Side-chain choices in a minibinder for a DUF4351 protein

A leucine lies at the middle of the target site, on a helix that offers glycines and an isoleucine to one side of it and a cluster of arginines to the other. A neighboring helix adds a row of acidic residues. The target is a DUF4351 domain-containing protein from Nostocales, and its partner is a three-helix minibinder of 89 residues.

Target sequence: MQQGLVAKIKHLEEENQMPFISPTEELAMERGVERGIEQGEQQLIFRQLNRRIGVIESSFIETIRTLKIDQLELLGEALLDFSTVTDLEQWLENNSEF

Starting binder: SEEEREALKRAAWRLLRRAAEEAAELGREILEERGAEEELEYLDDFMEDWMDFLRRFAEEHPEGAEELRRMFLRVFRRYLRALLRKAAS

This is the structural model for those sequences.
Amino acid sequence: MQQGLVAKIKHLEEENQMPFISPTEELAMERGVERGIEQGEQQLIFRQLNRRIGVIESSFIETIRTLKIDQLELLGEALLDFSTVTDLEQWLENNSEF
Amino acid sequence: SEEEREALKRAAWRLLRRAAEEAAELGREILEERGAEEELEYLDDFMEDWMDFLRRFAEEHPEGAEELRRMFLRVFRRYLRALLRKAAS
């Protein structure tokens, strides 16, 4: 299911033998994709939390913005079991410390 | 060129939309087979949110479509497993 588009994108890249961007620009593009994915997952988490426990305070929003993508994925699974903001608070305390 | 970038956006959107539609179809079949009607609402909400994100991402970062598709499928599998666990309890 995943092979057709990957091959098509690779084909388009191969047809353009000369890259249109420098190595520095290529790195910046990769970082933009990474930030877009991270920010998108954050927004999805905020929507999901609002459905489960309602409006969340800005302090929790700021803490969630500091989470790495792996932590956001874990939060996305855990929030299915949340009933109140206390569940979120406890989860963040347990998962933001080593 | 502009034409090449628009073609890339269209290809990215097709990739992401297909992955989402196939995942949603599979998830619905599994949940329906288990009689997990409440969890179907959770799945529908999850897919609505993801479809919005996938569409915007394909427009803004079409070159990252394959990376996002892999992440989406990983997250989807975890979410569906969690829904099935919830339905069993």

Every structure here is a computed model, and every verdict on binding is predicted from it rather than measured. Mutations are always in the binder, and each mutant is compared with the parent, the best design so far.

(1) L68Y is likely a major setback. The leucine, on helix 3, only grazes target I37, and with tyrosine the binder cannot be placed reliably on the target. The ring may be too bulky for this spot, but there are no dependable contacts to judge by.

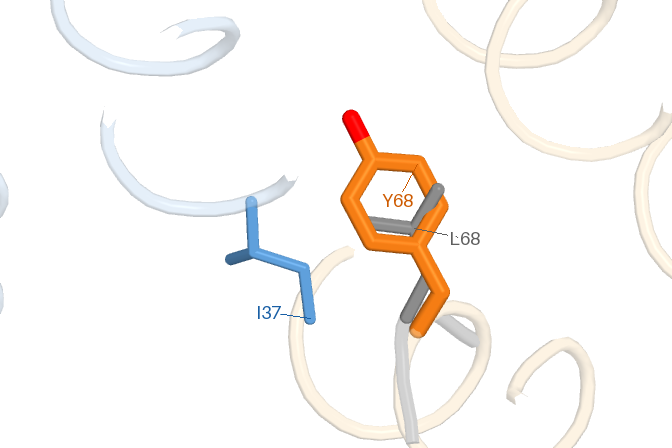
L68Y overlaid on the parent's pose near target I37, with the old side chain gray, the new one orange and target residues blue. These views use one predicted model apiece and draw its polar contacts as dashes; only those that persist from model to model count as bonds in the text.

(2) Computed for E32R+D45E: tighter binding to the target. Position 32, on helix 1, makes no lasting contact in either form. On helix 2, residue 45 still lies against target R51, but its salt bridge moves from that arginine to target R52. Glutamate's extra reach may suit the arginine cluster, although neither mutation is tested alone. The double mutant becomes the parent.

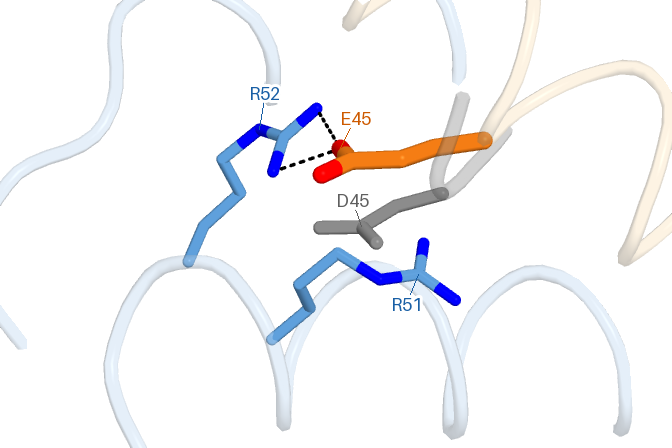
D45E with target R51 and R52.

(3) With L8I, the binder is predicted to bind about as strongly as the parent. Neither isomer keeps a contact with the target from this helix 1 position, so moving the side chain's branch point probably matters little. L8 stays.

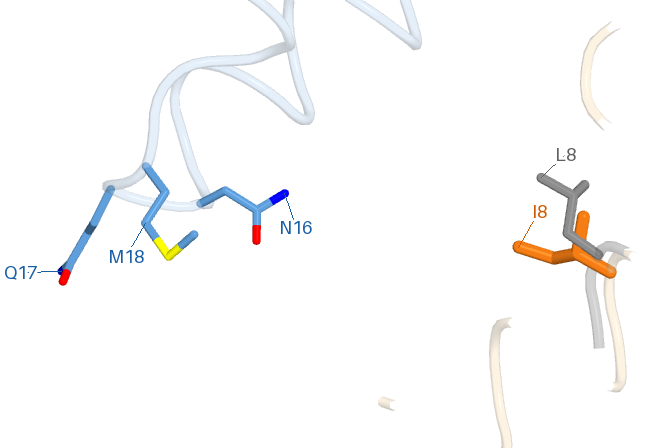
L8I with target N16, Q17 and M18.

(4) The modeled interaction between the target and the E67K mutant benefits. The glutamate on helix 3 rests against target I37. Lysine preserves that contact and adds a salt bridge to target E34, so the gain plausibly comes from facing an acid with a positive charge. E67K is carried forward.

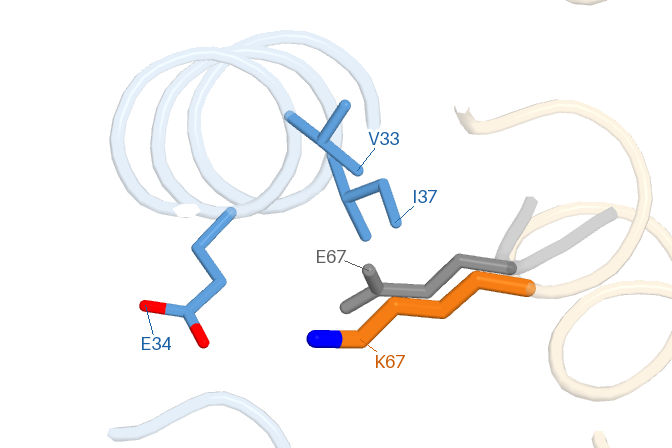
E67K with target V33, E34 and I37.

(5) If H61N is tested, it is expected to come out roughly level with the parent. The loop histidine lies against target G32 and V33, whereas the smaller asparagine only brushes these and target G36. The ring's packing seems to contribute little, and the parent is unchanged.

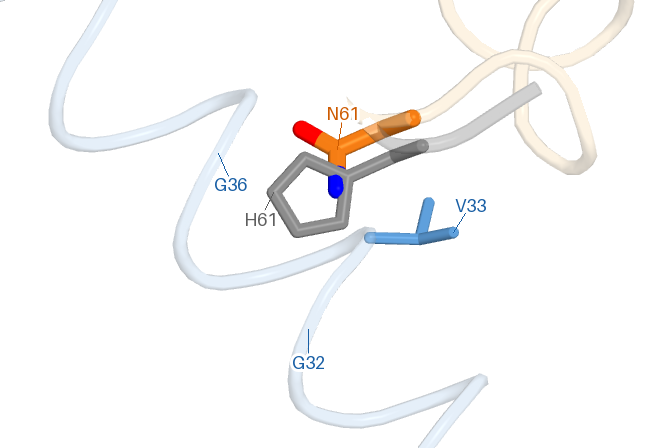
H61N with target G32, V33 and G36.

(6) M71V is likely an improvement. Methionine reaches from helix 3 to target I37 and I69. Valine keeps only the first contact, but binder L68 now settles against target I37 too. A short, branched side chain may let the helix fit more snugly around that isoleucine. M71V joins the parent.

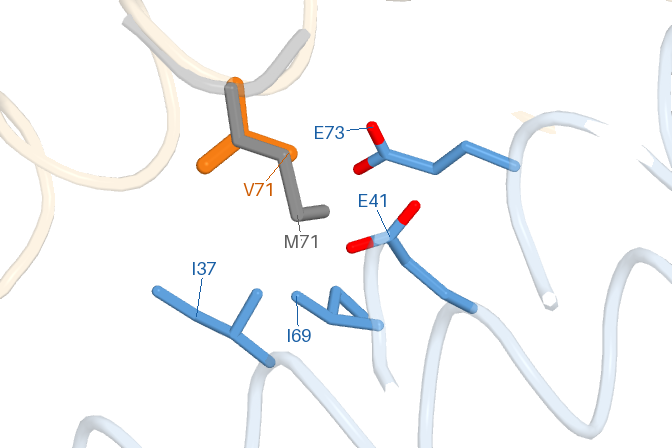
M71V with target I37, E41, I69 and E73.

(7) Computed for V71L: weaker binding to the target. Where valine sits firmly on target I37, leucine merely skims target I37, E41 and E73, and binder R78 loses its salt bridge to target E77. Both leucine and methionine trail valine, which suggests that compact shape matters here beyond hydrophobicity. V71 stays.

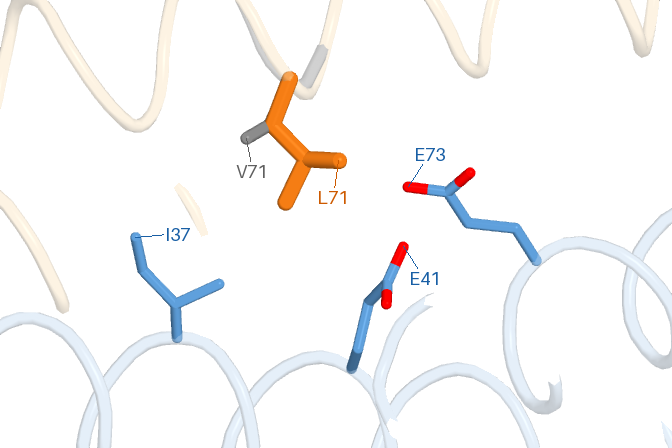
V71L with target I37, E41 and E73.

(8) With D49W, the binder is predicted to bind far more weakly than the parent. The helix 2 aspartate forms salt bridges with target R47 and R51. Tryptophan lies against target L44 and R47 but can form neither bridge, and binder F53 and H61 lose their respective contacts with target I37 and G32. Nonpolar bulk appears a poor substitute for charge here, and D49 is retained.

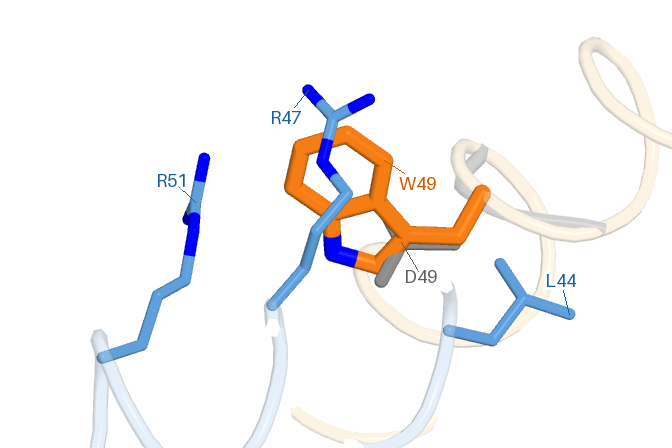
D49W with target L44, R47 and R51, the parent overlaid on the mutant's pose.

(9) The computed interaction between the target and the F53N mutant suffers. Phenylalanine, on helix 2, covers target I37, G40 and L44, while asparagine reaches only the last two. Glycine leaves a hollow on a helix surface, which a broad ring probably fills better than a small polar amide. F53 stays.

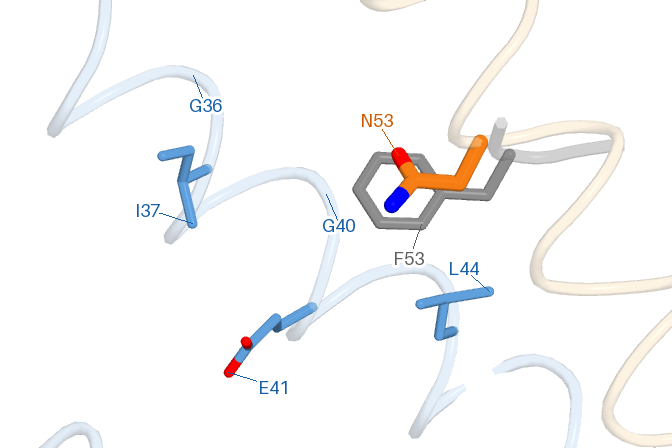
F53N with target I37, G40, L44 and their neighbors.

(10) If W50M is tested, it is expected to fall behind the parent. Tryptophan presses on target L44 from helix 2, and methionine hardly reaches it. Binder F46 picks up that leucine, binder E48 pairs with target R51, and binder D49 hydrogen-bonds to target Q48. However, binder F53 comes away from target I37 and L44, and binder L68 from target I37. The lost packing apparently outweighs the gains, so W50 remains.

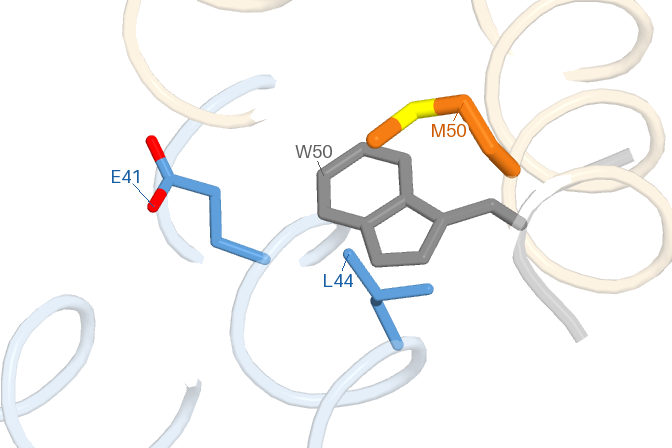
W50M with target E41 and L44.

(11) E45K is likely a severe setback. In the current parent, the glutamate bridges both target R51 and R52. Lysine still lies along the first but pairs with neither, and its positive charge is presumably repelled by both. E45 is kept.

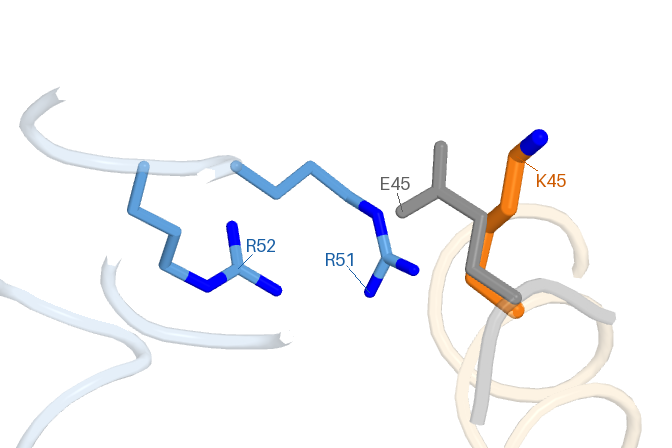
E45K with target R51 and R52.

(12) Computed for F46V+L68F: much weaker binding to the target. On helix 2, valine rests on target Q48, which the original phenylalanine only grazes. The new ring at 68 extends leucine's contact with target I37 to target G40 and L44. The binder shifts, gaining backbone hydrogen bonds involving its D49 and W50, but losing the salt bridges from its E45 to target R52 and its D49 to target R47. Binder Y42 also leaves target L80. Crowding at 68 would agree with L68Y, though the two mutations cannot be separated. Neither is kept.

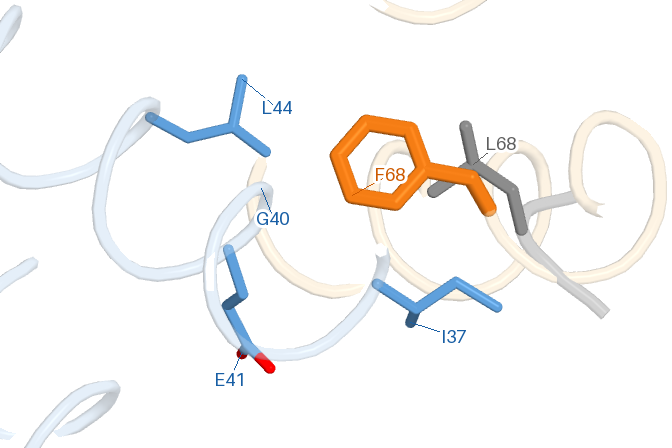
L68F with target I37, G40, E41 and L44.

(13) With G64M, the binder is predicted to bind much more weakly than the parent. The loop glycine scarcely meets target V33. Methionine makes fuller contact, but the binder moves, and its F57, H61 and E63 lose target G36, G32 and V33, respectively. New contacts, including binder A82 with target E77, seem not to compensate. The loop may need glycine's small size or backbone freedom, and G64 stays.

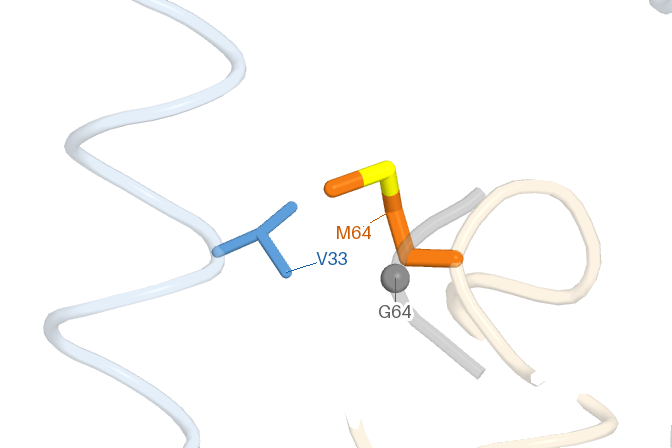
G64M with target V33.

(14) The modeled interaction between the target and the E63V+K86N mutant suffers badly. In the parent, loop residue E63 lies against target M29 and V33, and K86 on helix 3 pairs with target D81. The mutant has no trustworthy placement. Valine could disturb the loop, and neutral asparagine cannot form the salt bridge, so either or both may be responsible. Both are set aside.

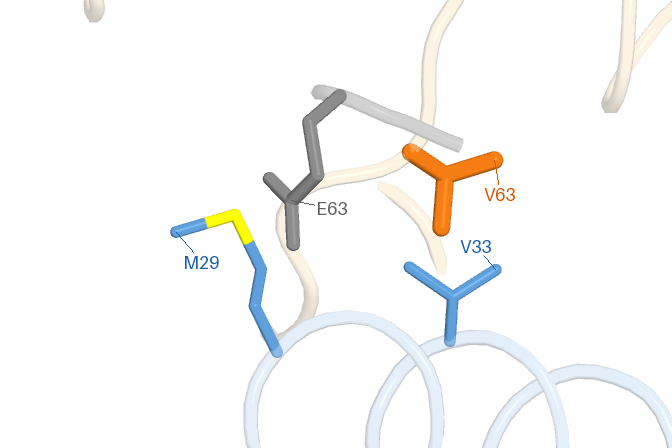
E63V overlaid on the parent's pose, with target M29 and V33.

(15) If R78K is tested, it is expected to finish about even with the parent. The helix 3 arginine bridges target E73 and E77. Lysine keeps the first bridge and still rests against the second glutamate, so one charge pair may be enough here. The parent retains R78.

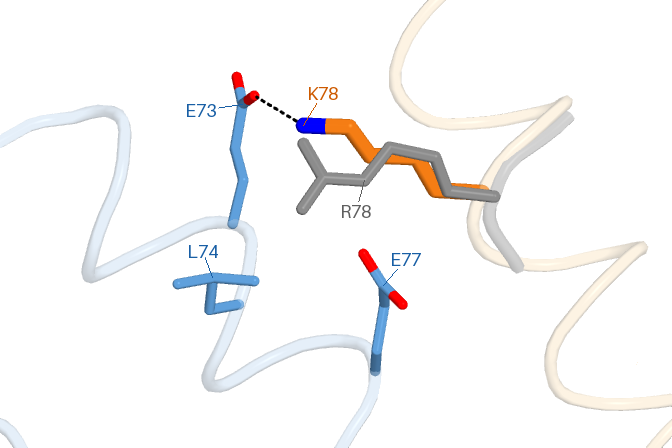
R78K with target E73, L74 and E77.

(16) Y42W is likely a wash. Either ring on helix 2 lies against target R52 and L80, suggesting that both supply adequate aromatic surface. Target E77 meanwhile exchanges binder R78 for binder R85 as its salt-bridge partner. Y42 stays.

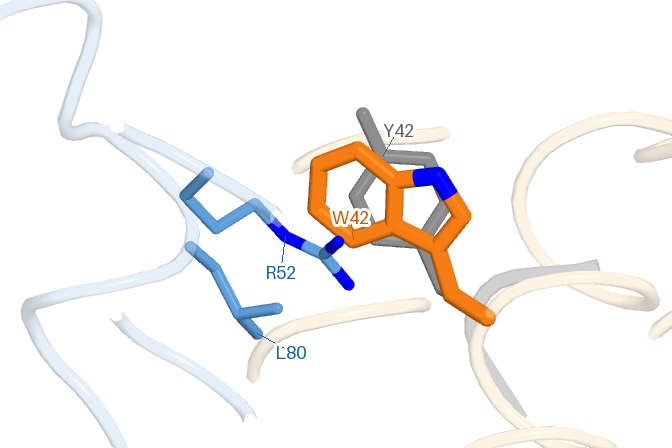
Y42W with target R52 and L80.

(17) Computed for E63Q: essentially unaltered binding to the target. Glutamine has nearly the shape of glutamate and preserves the contacts with target M29 and V33. The charge therefore seems dispensable beside these nonpolar residues. E63 remains.

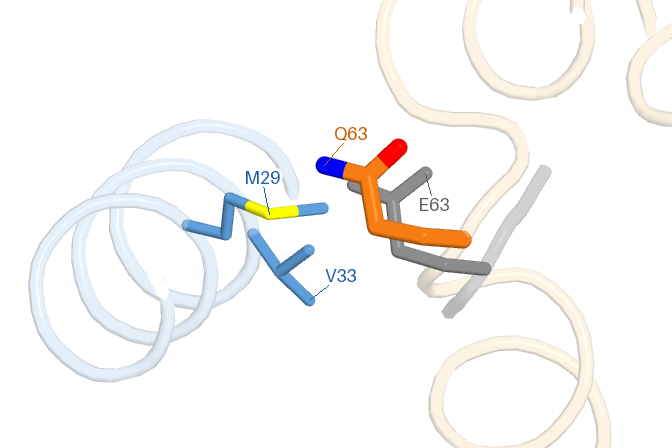
E63Q with target M29 and V33.

(18) With W50Y+H61L, the binder is predicted to bind more weakly than the parent. Tyrosine keeps tryptophan's contact with target L44 and adds packing and a hydrogen bond with target E41. Leucine replaces histidine's contact on target G32 with glancing touches there and at target G36. Binder K67 and A82 gain packing, but binder F53 loses target I37 and binder E63 loses target V33. The F53 loss echoes W50M, although the blame cannot be assigned to one mutation. Neither is adopted.

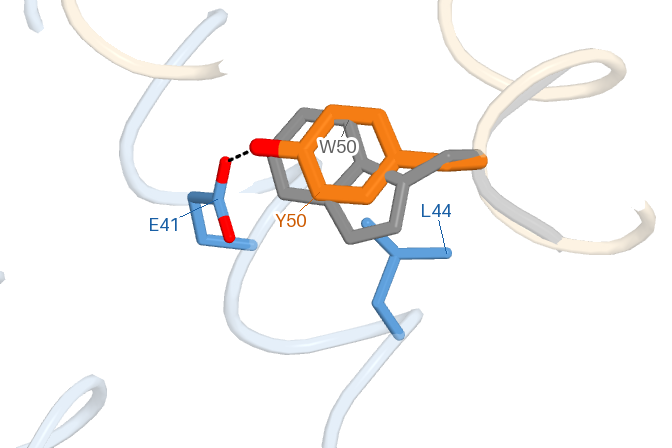
W50Y with target E41 and L44.

The best design is mutant 6, which carries E32R+D45E+E67K+M71V. It is predicted to bind far better than the start, and its interface is modeled with confidence.

Final binder: SEEEREALKRAAWRLLRRAAEEAAELGREILRERGAEEELEYLDEFMEDWMDFLRRFAEEHPEGAEKLRRVFLRVFRRYLRALLRKAAS

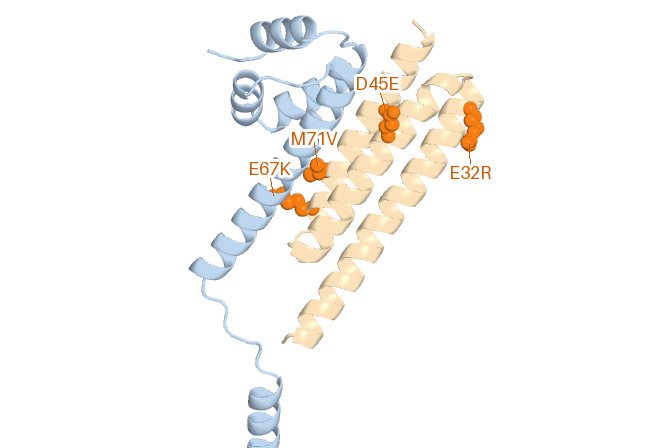
The whole final complex, with the target pale blue, the binder pale orange and the side chains that differ from the start as orange spheres.

The predictions favor a binder that matches three regions of this target. Opposite target R47, R51 and R52, they favor acids on helix 2, especially E45 and D49. Over the target's stretch from G36 to L44, they favor the binder's aromatic W50 and F53, with F57 alongside, while its L68 and compact V71 close around target I37. Toward the target's acids, they favor positive charge on helix 3. The clearest case is binder K67 facing target E34, and the model also pairs binder R74 and R78 with target E73, and binder K86 with target D81.

Similar side chains appear interchangeable at binder positions 42, 63 and 78. The changes to avoid, on these predictions, are a positive charge at 45, a bulky nonpolar group in place of the acid at 49, smaller side chains at 50 and 53, and larger ones at 64, 68 and 71.